Researcher: The target is a DUF3144 domain-containing protein from Gammaproteobacteria.

Target sequence: MTAPKTDDDLYWDQVDAFLEQANNACDNADPGVVAAALLNAAARFNAFVVAHASLDKKEFADDVEGTTHFISGRFRDQLKAHMEDYRDHYAELIGTREHPEG

Starting nanobody sequence: QVQLVESGGGLVQAGGSLRLSCGASGTDLGFYLMGWYRQASGKQRELVASIDYNGVTDYADSVKGRFTISRDNAKNTVYLQMNSLKPEDTAVYYCKAFLHESGQFEVYWGQGTQVTVSS

Co-folded model of the target and the binder:
């Protein structure tokens, strides 16, 4: 028996909001450029969050390698899951359309 | 509520060994990046060793070859085996748990366990 997490709905609302912004940007920019920008922004903001949560500069500096590896691994798992979803539902997600949906 | 509890500290003579344990309630440590840190009197807290969910470890240069971090997911516990202890290893040792995944950003510290190495 599990209870819902307190931040779960908020998390997915934020994911959807970022995707909507990315989709809107694709109206006037190469989707590959938009994707690269999102990746860079995510890296920058995650570095901020980890730094802000650190006790001090010493702890943050000690933690750079381990934390970078950890967060990169979590991202890799997320990316793989989404790639497999597109593989398994390619016609449904990519199929016949006039504009990208995301 | 997530709580980390360290145990295994104490007084030991130089050259001796201790094994620290960090157990948790309220969560499964198998998903966390776990670390042991130490803080000597008047100094900043420093990383000693870390282990991620894949078992990848890292060590401070000052403890390489002497200390070993390990994880027993069935017991929900992380260990620090400290061998060939030196007086400069004297410190309060803290366990830290870090998680960053879907909908969660979590940092937990234990309250620490004292290790004192006499000459």
């Amino acid at each position: 028996m599990t209870a819902p997490k307190t931040d779960d709905d908020l998390y997915w609302d934020q994911v959807d909001a970022f995707l909507e912004q990315a989709n809107n940007a694709c109206d006037n920019a190469d989707p590959g450029v938009v994707a690269a920008a999102l990746l860079n922004a995510a890296a920058r903001f995650n570095a901020f969050v980890v730094a802000h949560a650190s006790l001090d500069k010493k702890e943050f500096a000690d933690d750079v390698e381990g934390t970078t590896h950890f967060i990169s691994g979590r991202f890799r798992d997320q990316l793989k899951a989404h790639m497999e979803d597109y593989r398994d539902h390619y016609a449904e997600l990519i199929g016949t359309r006039e504009h990208p949906e995301g | 509520q997530v709580q980390l509890v360290e145990s295994g500290g104490g007084l030991v003579q130089a050259g001796g060994s201790l094994r620290l344990s960090c157990g948790a309630s309220g969560t499964d440590l198998g998903f966390y990046l776990m670390g042991w840190y130490r803080q000597a009197s008047g100094k900043q807290r420093e990383l000693v060793a870390s282990i991620d969910y894949n078992g990848v470890t890292d060590y401070a240069d000052s403890v390489k070859g002497r200390f070993t971090i390990s994880r027993d997911n069935a017991k929900n516990t992380v260990y620090l085996q400290m061998n060939s202890l030196k007086p400069e290893d004297t410190a309060v040792y803290y366990c830290k748990a870090f998680l960053h995944e879907s909908g969660q950003f979590e940092v937990y510290w234990g309250q620490g366990t004292q290790v004192t190495v006499s000459s």

Modeller: Every structure and binding effect discussed here is computed, and none is measured.

Researcher: What happens in the first round, with Ser102→Pro and Gly103→Arg in the binder's CDR3 loop?

Modeller: Ser102 rests against the target's Tyr11, which Gly103 only grazes. The predicted effect is strongly negative. No reliable bound arrangement emerges, and the pair doesn't reveal which mutation is responsible. The starting design remains the parent sequence, which changes only when a variant beats it.

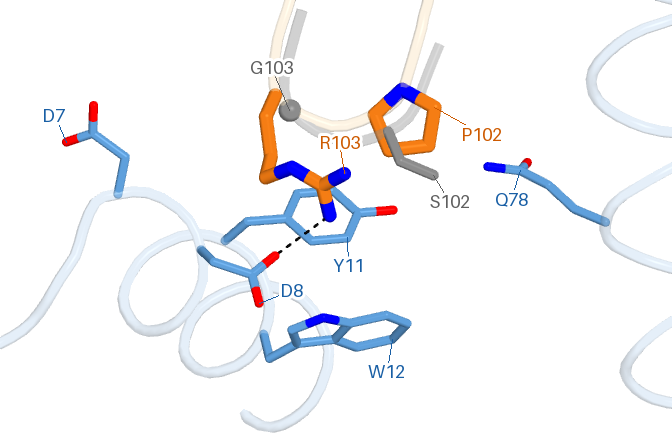
Ser102→Pro and Gly103→Arg near target Tyr11, Trp12 and Gln78, with old side chains gray, new ones orange and target residues blue. Dashes in these pictures mark polar contacts in a single prediction; some don't hold up in repeat predictions, and the text doesn't count them.

Researcher: What about Lys96→Glu, at the base of CDR3?

Modeller: Lys96 forms salt bridges with the target's Glu59 and Asp63. The variant comes out far behind in the prediction. It has no convincing placement, probably because a negative charge now faces two acidic side chains.

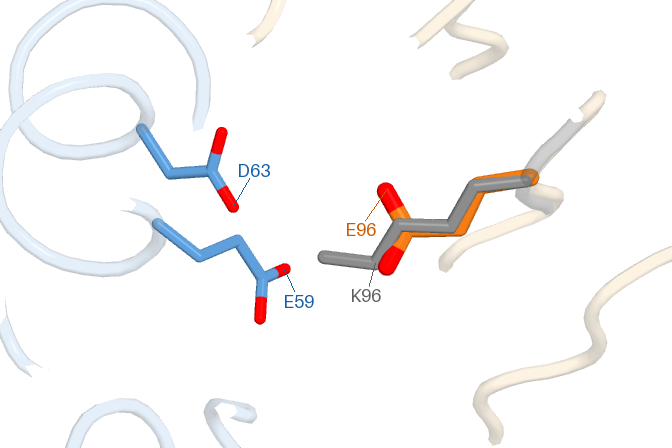
Lys96→Glu, overlaid on the parent's pose, beside target Glu59 and Asp63.

Researcher: And Gln104→Ile, further along that loop?

Modeller: Gln104 lies against the target's Lys5. The prediction is essentially unchanged. Isoleucine makes no lasting contact, suggesting that touching Lys5 matters little.

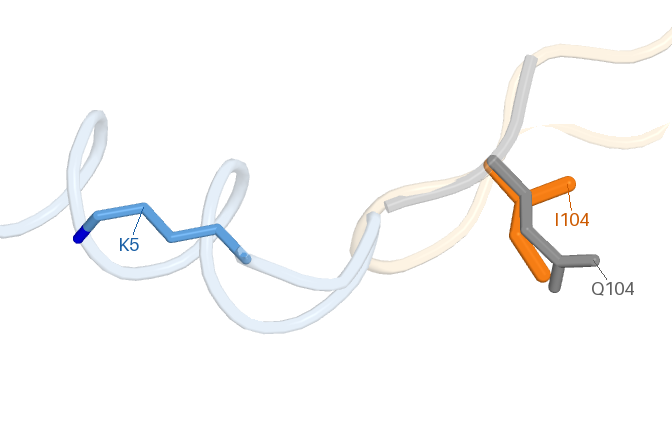
Gln104→Ile with target Lys5.

Researcher: How does Asp52→Glu in CDR2 fare?

Modeller: Asp52 hydrogen-bonds to the target's His69. The mutation is computed to be neutral. The longer glutamate keeps that bond and also reaches target Phe70, so either acid seems to fit.

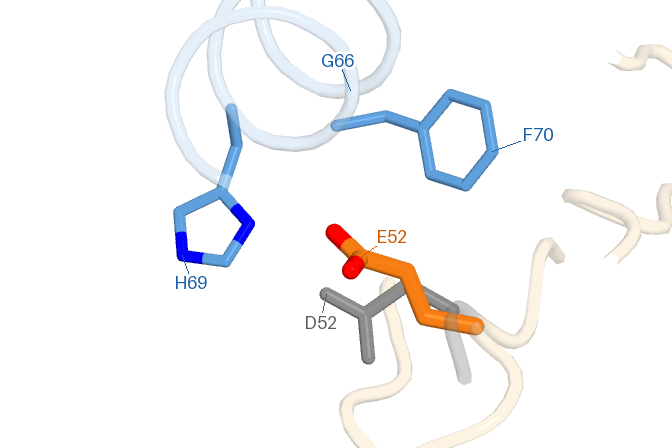
Asp52→Glu near target Gly66, His69 and Phe70.

Researcher: What does Phe105→Leu do in CDR3?

Modeller: Phe105 covers a helical patch of the target made of Val49, Val50 and Ala53. This is computed to be highly unfavorable. Leucine retains only Val49, and the binder's Gln44 loses its hydrogen bond to target Asp56. The smaller side chain probably covers too little of this nonpolar surface.

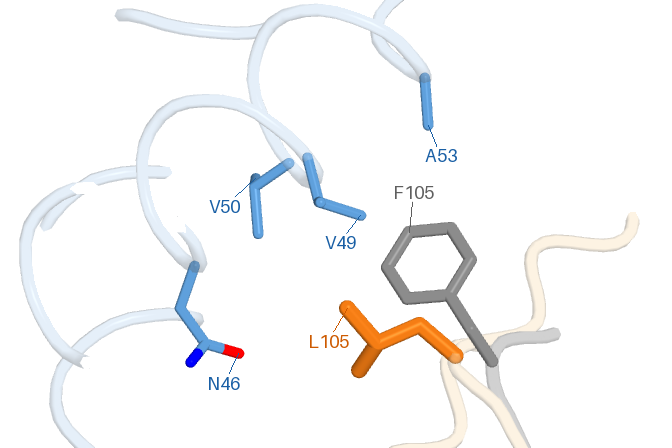
Phe105→Leu with target Asn46, Val49, Val50 and Ala53.

Researcher: What about Lys96→His?

Modeller: This again replaces the lysine paired with target Glu59 and Asp63, and the predicted effect is strongly negative. No dependable complex appears. Histidine is shorter and mostly uncharged at neutral pH, so it likely cannot sustain those salt bridges.

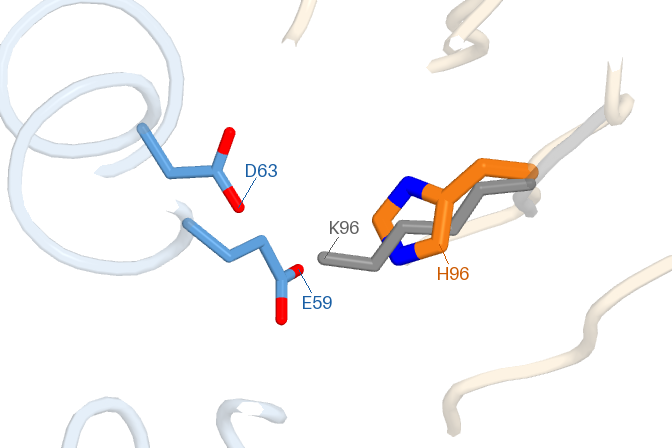
Lys96→His, superimposed on the parent's pose, with target Glu59 and Asp63.

Researcher: And His100→Tyr in CDR3?

Modeller: His100 hydrogen-bonds to the target's Asn46 and leans on its Ile71. The variant comes out ahead in the prediction and becomes the parent sequence. Tyrosine keeps both interactions, adds packing against target Asn46, Phe70 and Arg74, and makes a backbone hydrogen bond with Arg74. The larger ring plausibly fills the site better, outweighing a lost contact between binder Phe98 and target Thr67.

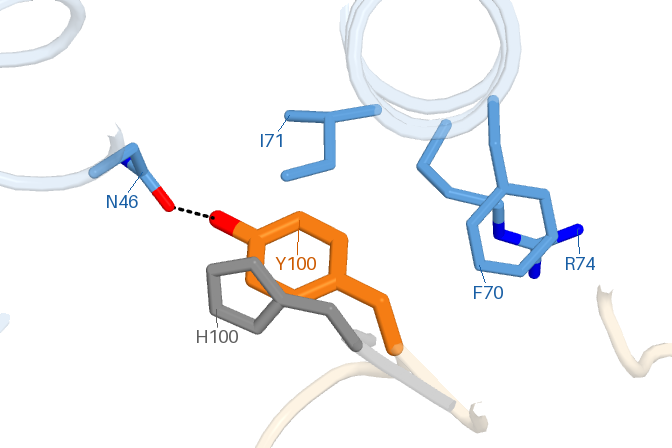
His100→Tyr among target Asn46, Phe70, Ile71 and Arg74.

Researcher: The next round pairs Phe31→Asp in CDR1 with Asp58→Val in CDR2. What follows?

Modeller: Phe31 only brushes the target's Phe70 and Arg74 in this parent, and Asp58 hardly meets its Glu65 and Gly66. The predicted effect is positive, and both mutations are carried forward. Asp31 makes a backbone hydrogen bond with Arg74, while Val58 sits against Glu65. Adding an acid near arginine or removing one near glutamate could help, but their contributions cannot be separated.

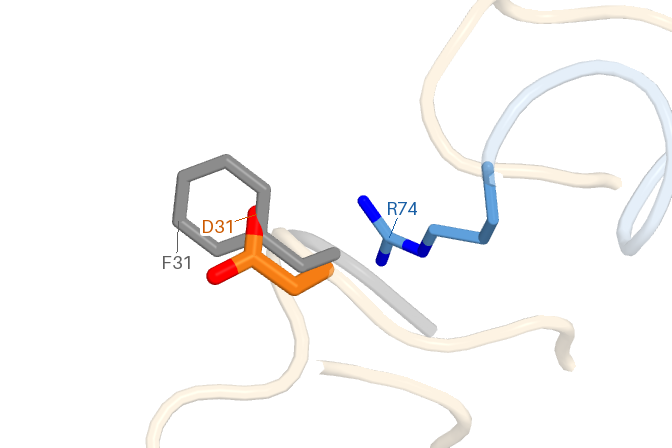
Phe31→Asp beside target Arg74.

Researcher: How about Tyr32→Phe in CDR1 with Tyr100→Arg?

Modeller: Tyr32 skims the target's Phe70, whereas Tyr100 nestles among its Asn46, Phe70, Ile71 and Arg74. The pair is computed to be very unfavorable. Both new residues make only faint contact. Binder Leu33 gains target Thr67, but binder Gln44, Arg45 and Phe105 lose their respective interactions with Asp56, Leu55 and Val50. I suspect the positive charge replacing a ring beside Arg74, though neither mutation is isolated.

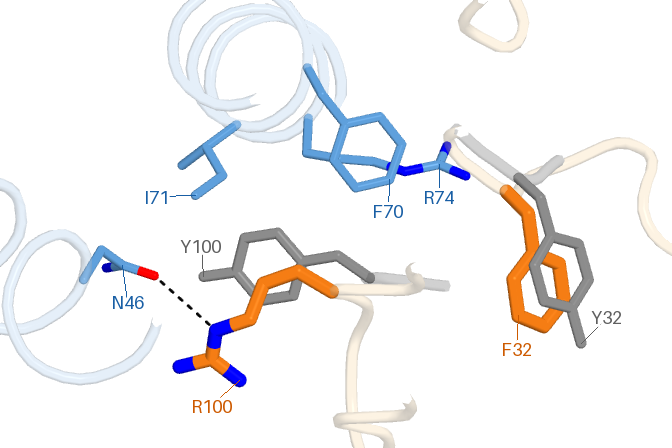
Tyr32→Phe and Tyr100→Arg with target Asn46, Phe70, Ile71 and Arg74.

Researcher: What about Asp31→Ser with Lys96→Gln?

Modeller: Asp31 has its backbone bond with target Arg74, and Lys96 bridges target Glu59 and Asp63. This variant falls far behind in the prediction, with no trustworthy placement. Losing the positive charge would fit the other substitutions at position 96, although Ser31 may contribute.

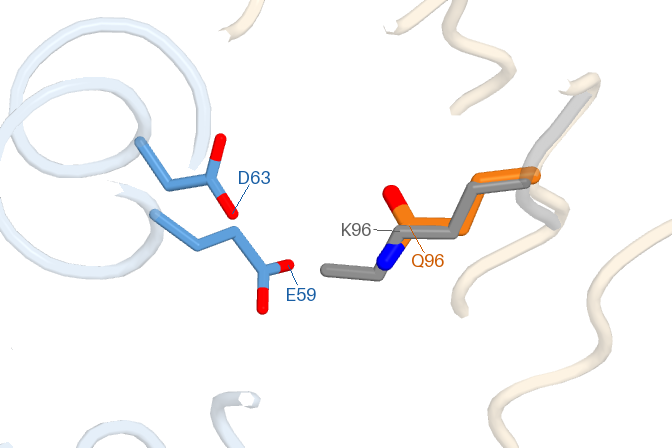
Lys96→Gln, laid over the parent's pose, near target Glu59 and Asp63.

Researcher: And Glu101→Asp in CDR3?

Modeller: Glu101 forms a salt bridge with the target's Arg74. The predicted effect is negligible. The shorter aspartate scarcely reaches Arg74, so that bridge appears dispensable.

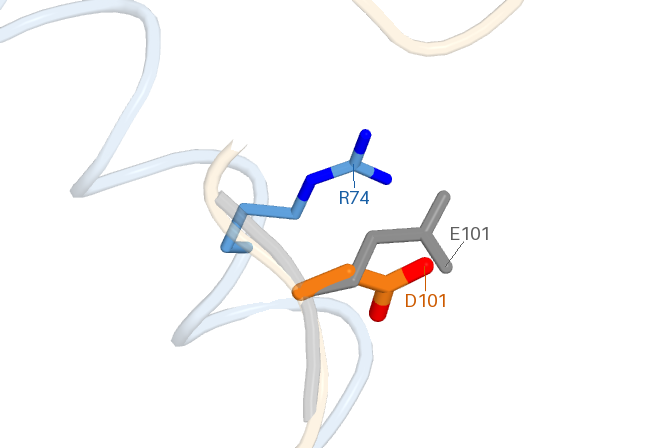
Glu101→Asp with target Arg74.

Researcher: What does Phe98→Leu do, in the same loop?

Modeller: Phe98 presses against the target's Phe70 and Ile71. The variant comes out level in the prediction. Leucine holds on to Phe70 alone, which apparently provides enough nonpolar contact.

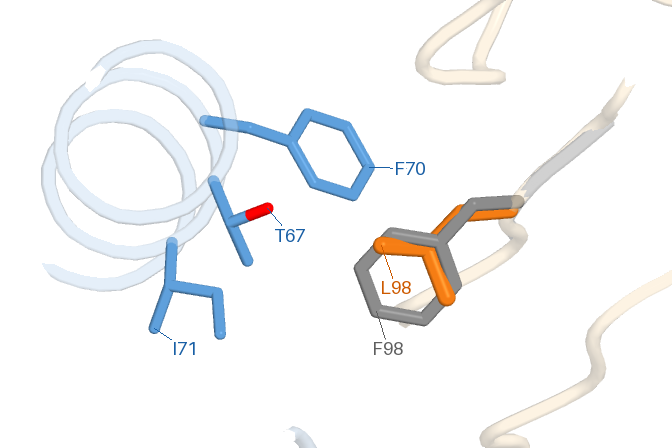
Phe98→Leu near target Thr67, Phe70 and Ile71.

Researcher: How does Ser102→Pro fare by itself?

Modeller: Ser102 still rests on target Tyr11, and the change is computed to be neutral. Proline keeps that contact. This points toward Gly103→Arg, or the combination, as the trouble in the first round, although the parent sequence now differs.

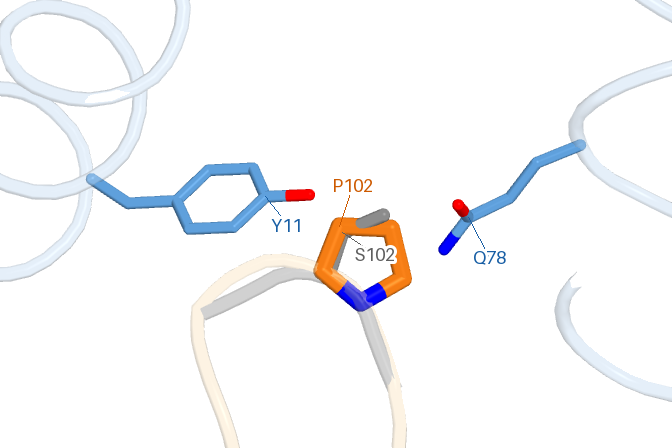
Ser102→Pro with target Tyr11 and Gln78.

Researcher: And Ser102→Ala?

Modeller: Replacing the same serine beside target Tyr11 leaves the prediction about where it is. Alanine also touches that tyrosine, so the serine hydroxyl seems unnecessary.

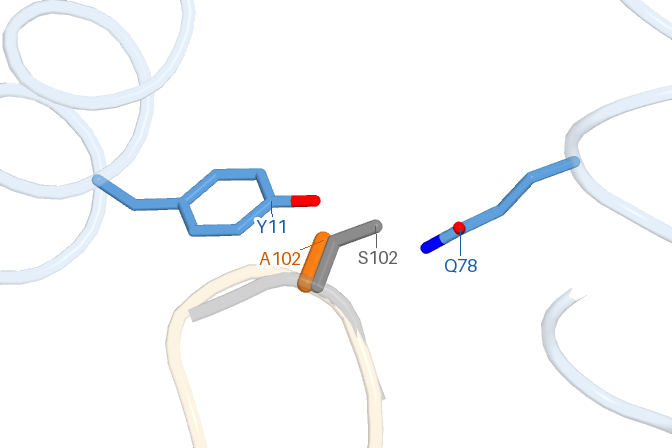
Ser102→Ala beside target Tyr11 and Gln78.

Researcher: What happens with Tyr53→Asp in CDR2?

Modeller: Tyr53 lies against the target's Phe70 and Arg74 and, in this parent, hydrogen-bonds to its Asp77. The mutation is computed to be favorable and joins the parent sequence. Aspartate trades those contacts for a salt bridge with Arg74, suggesting that charge pairing is worth more here than aromatic packing.

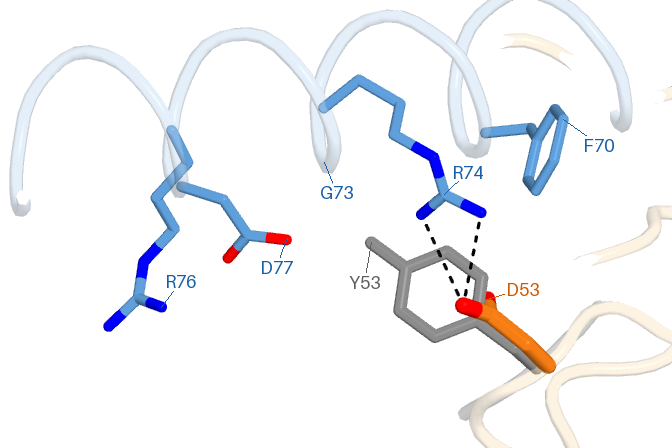
Tyr53→Asp near target Phe70, Arg74 and Asp77.

Researcher: What about Glu101→Ile with Ser102→Gly?

Modeller: Glu101 both leans on and pairs its charge with target Arg74, while Ser102 meets target Tyr11. Together their replacements have a neutral predicted effect. Isoleucine still rests on Arg74, and glycine hardly reaches Tyr11. Binder Phe98 loses its packing with target Ile71, as does binder Tyr100 with Phe70 and Arg74. The contacts don't explain why these losses cost so little.

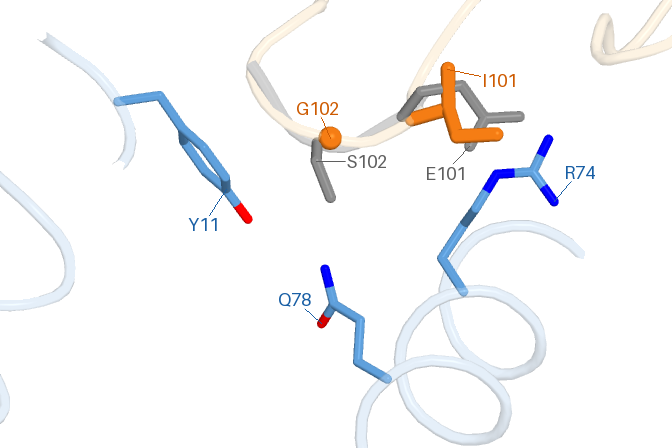
Glu101→Ile and Ser102→Gly with target Tyr11, Arg74 and Gln78.

Researcher: And Ser102→Leu?

Modeller: The serine's partner remains target Tyr11. The variant comes out even with the parent sequence in the prediction. Leucine touches Tyr11 and also target Gln78, so there seems to be room for bulk but little reward.

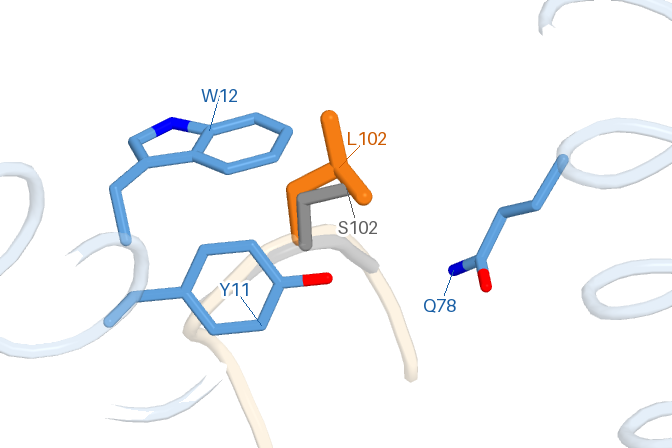
Ser102→Leu near target Tyr11, Trp12 and Gln78.

Researcher: How does Ser102→Gly combine with Phe105→Leu?

Modeller: Ser102 contacts the target's Tyr11, and Phe105 spans its Val49, Val50 and Ala53. The predicted effect is negative. Glycine only grazes Tyr11 and leucine keeps just Val49, though binder Phe98 regains target Thr67. Phe105→Leu is the likelier cause, since it is unfavorable alone in the earlier parent.

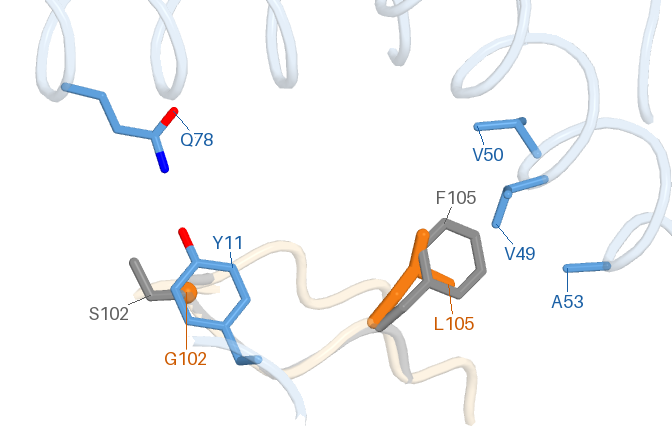
Ser102→Gly and Phe105→Leu with target Tyr11, Val49, Val50 and Ala53.

Researcher: What about Phe98→Ser?

Modeller: Phe98 sits against target Phe70 and Ile71. This variant comes out behind in the prediction. Serine makes only a glancing contact with Phe70. Since leucine is tolerated, the position probably needs nonpolar bulk more than an aromatic ring.

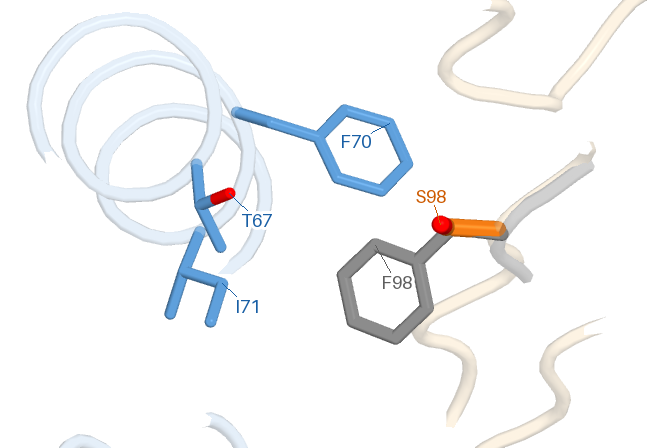
Phe98→Ser beside target Thr67, Phe70 and Ile71.

Researcher: Which design is best overall?

Modeller: The one carrying Phe31→Asp, Tyr53→Asp, Asp58→Val and His100→Tyr. It comes out far ahead of the start in the prediction, with a confidently modelled interface.

Final sequence: QVQLVESGGGLVQAGGSLRLSCGASGTDLGDYLMGWYRQASGKQRELVASIDDNGVTVYADSVKGRFTISRDNAKNTVYLQMNSLKPEDTAVYYCKAFLYESGQFEVYWGQGTQVTVSS

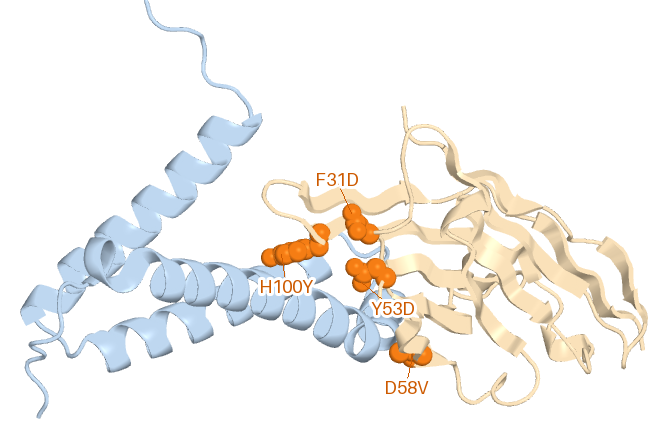
The whole final complex, with the target pale blue, the binder pale orange and side chains that differ from the start as orange spheres.

Researcher: So what does this target want from a binder?

Modeller: The predictions favor an interface anchored by CDR3: lysine at 96 facing the target's Glu59 and Asp63, phenylalanine at 105 across its Val49, Val50 and Ala53, and tyrosine at 100 among its Asn46, Phe70, Ile71 and Arg74. Binder position 98 calls for a sizeable nonpolar side chain against Phe70. Aspartate at 53 is favored for pairing with Arg74, while the binder's Asp31 and Val58 are supported only as a pair.

The binder's framework residues Tyr37, Gln44, Arg45, Leu47 and Trp109 also contact the target between Leu55 and Asp63, but their preferences are untested. Binder positions 52, 101, 102 and 104 can take the substitutions tried without clear gain.

The predictions argue against replacing Lys96, shrinking Phe105 or making position 98 small and polar. Arginine at 100 or 103 also looks risky, though each appears only alongside another mutation.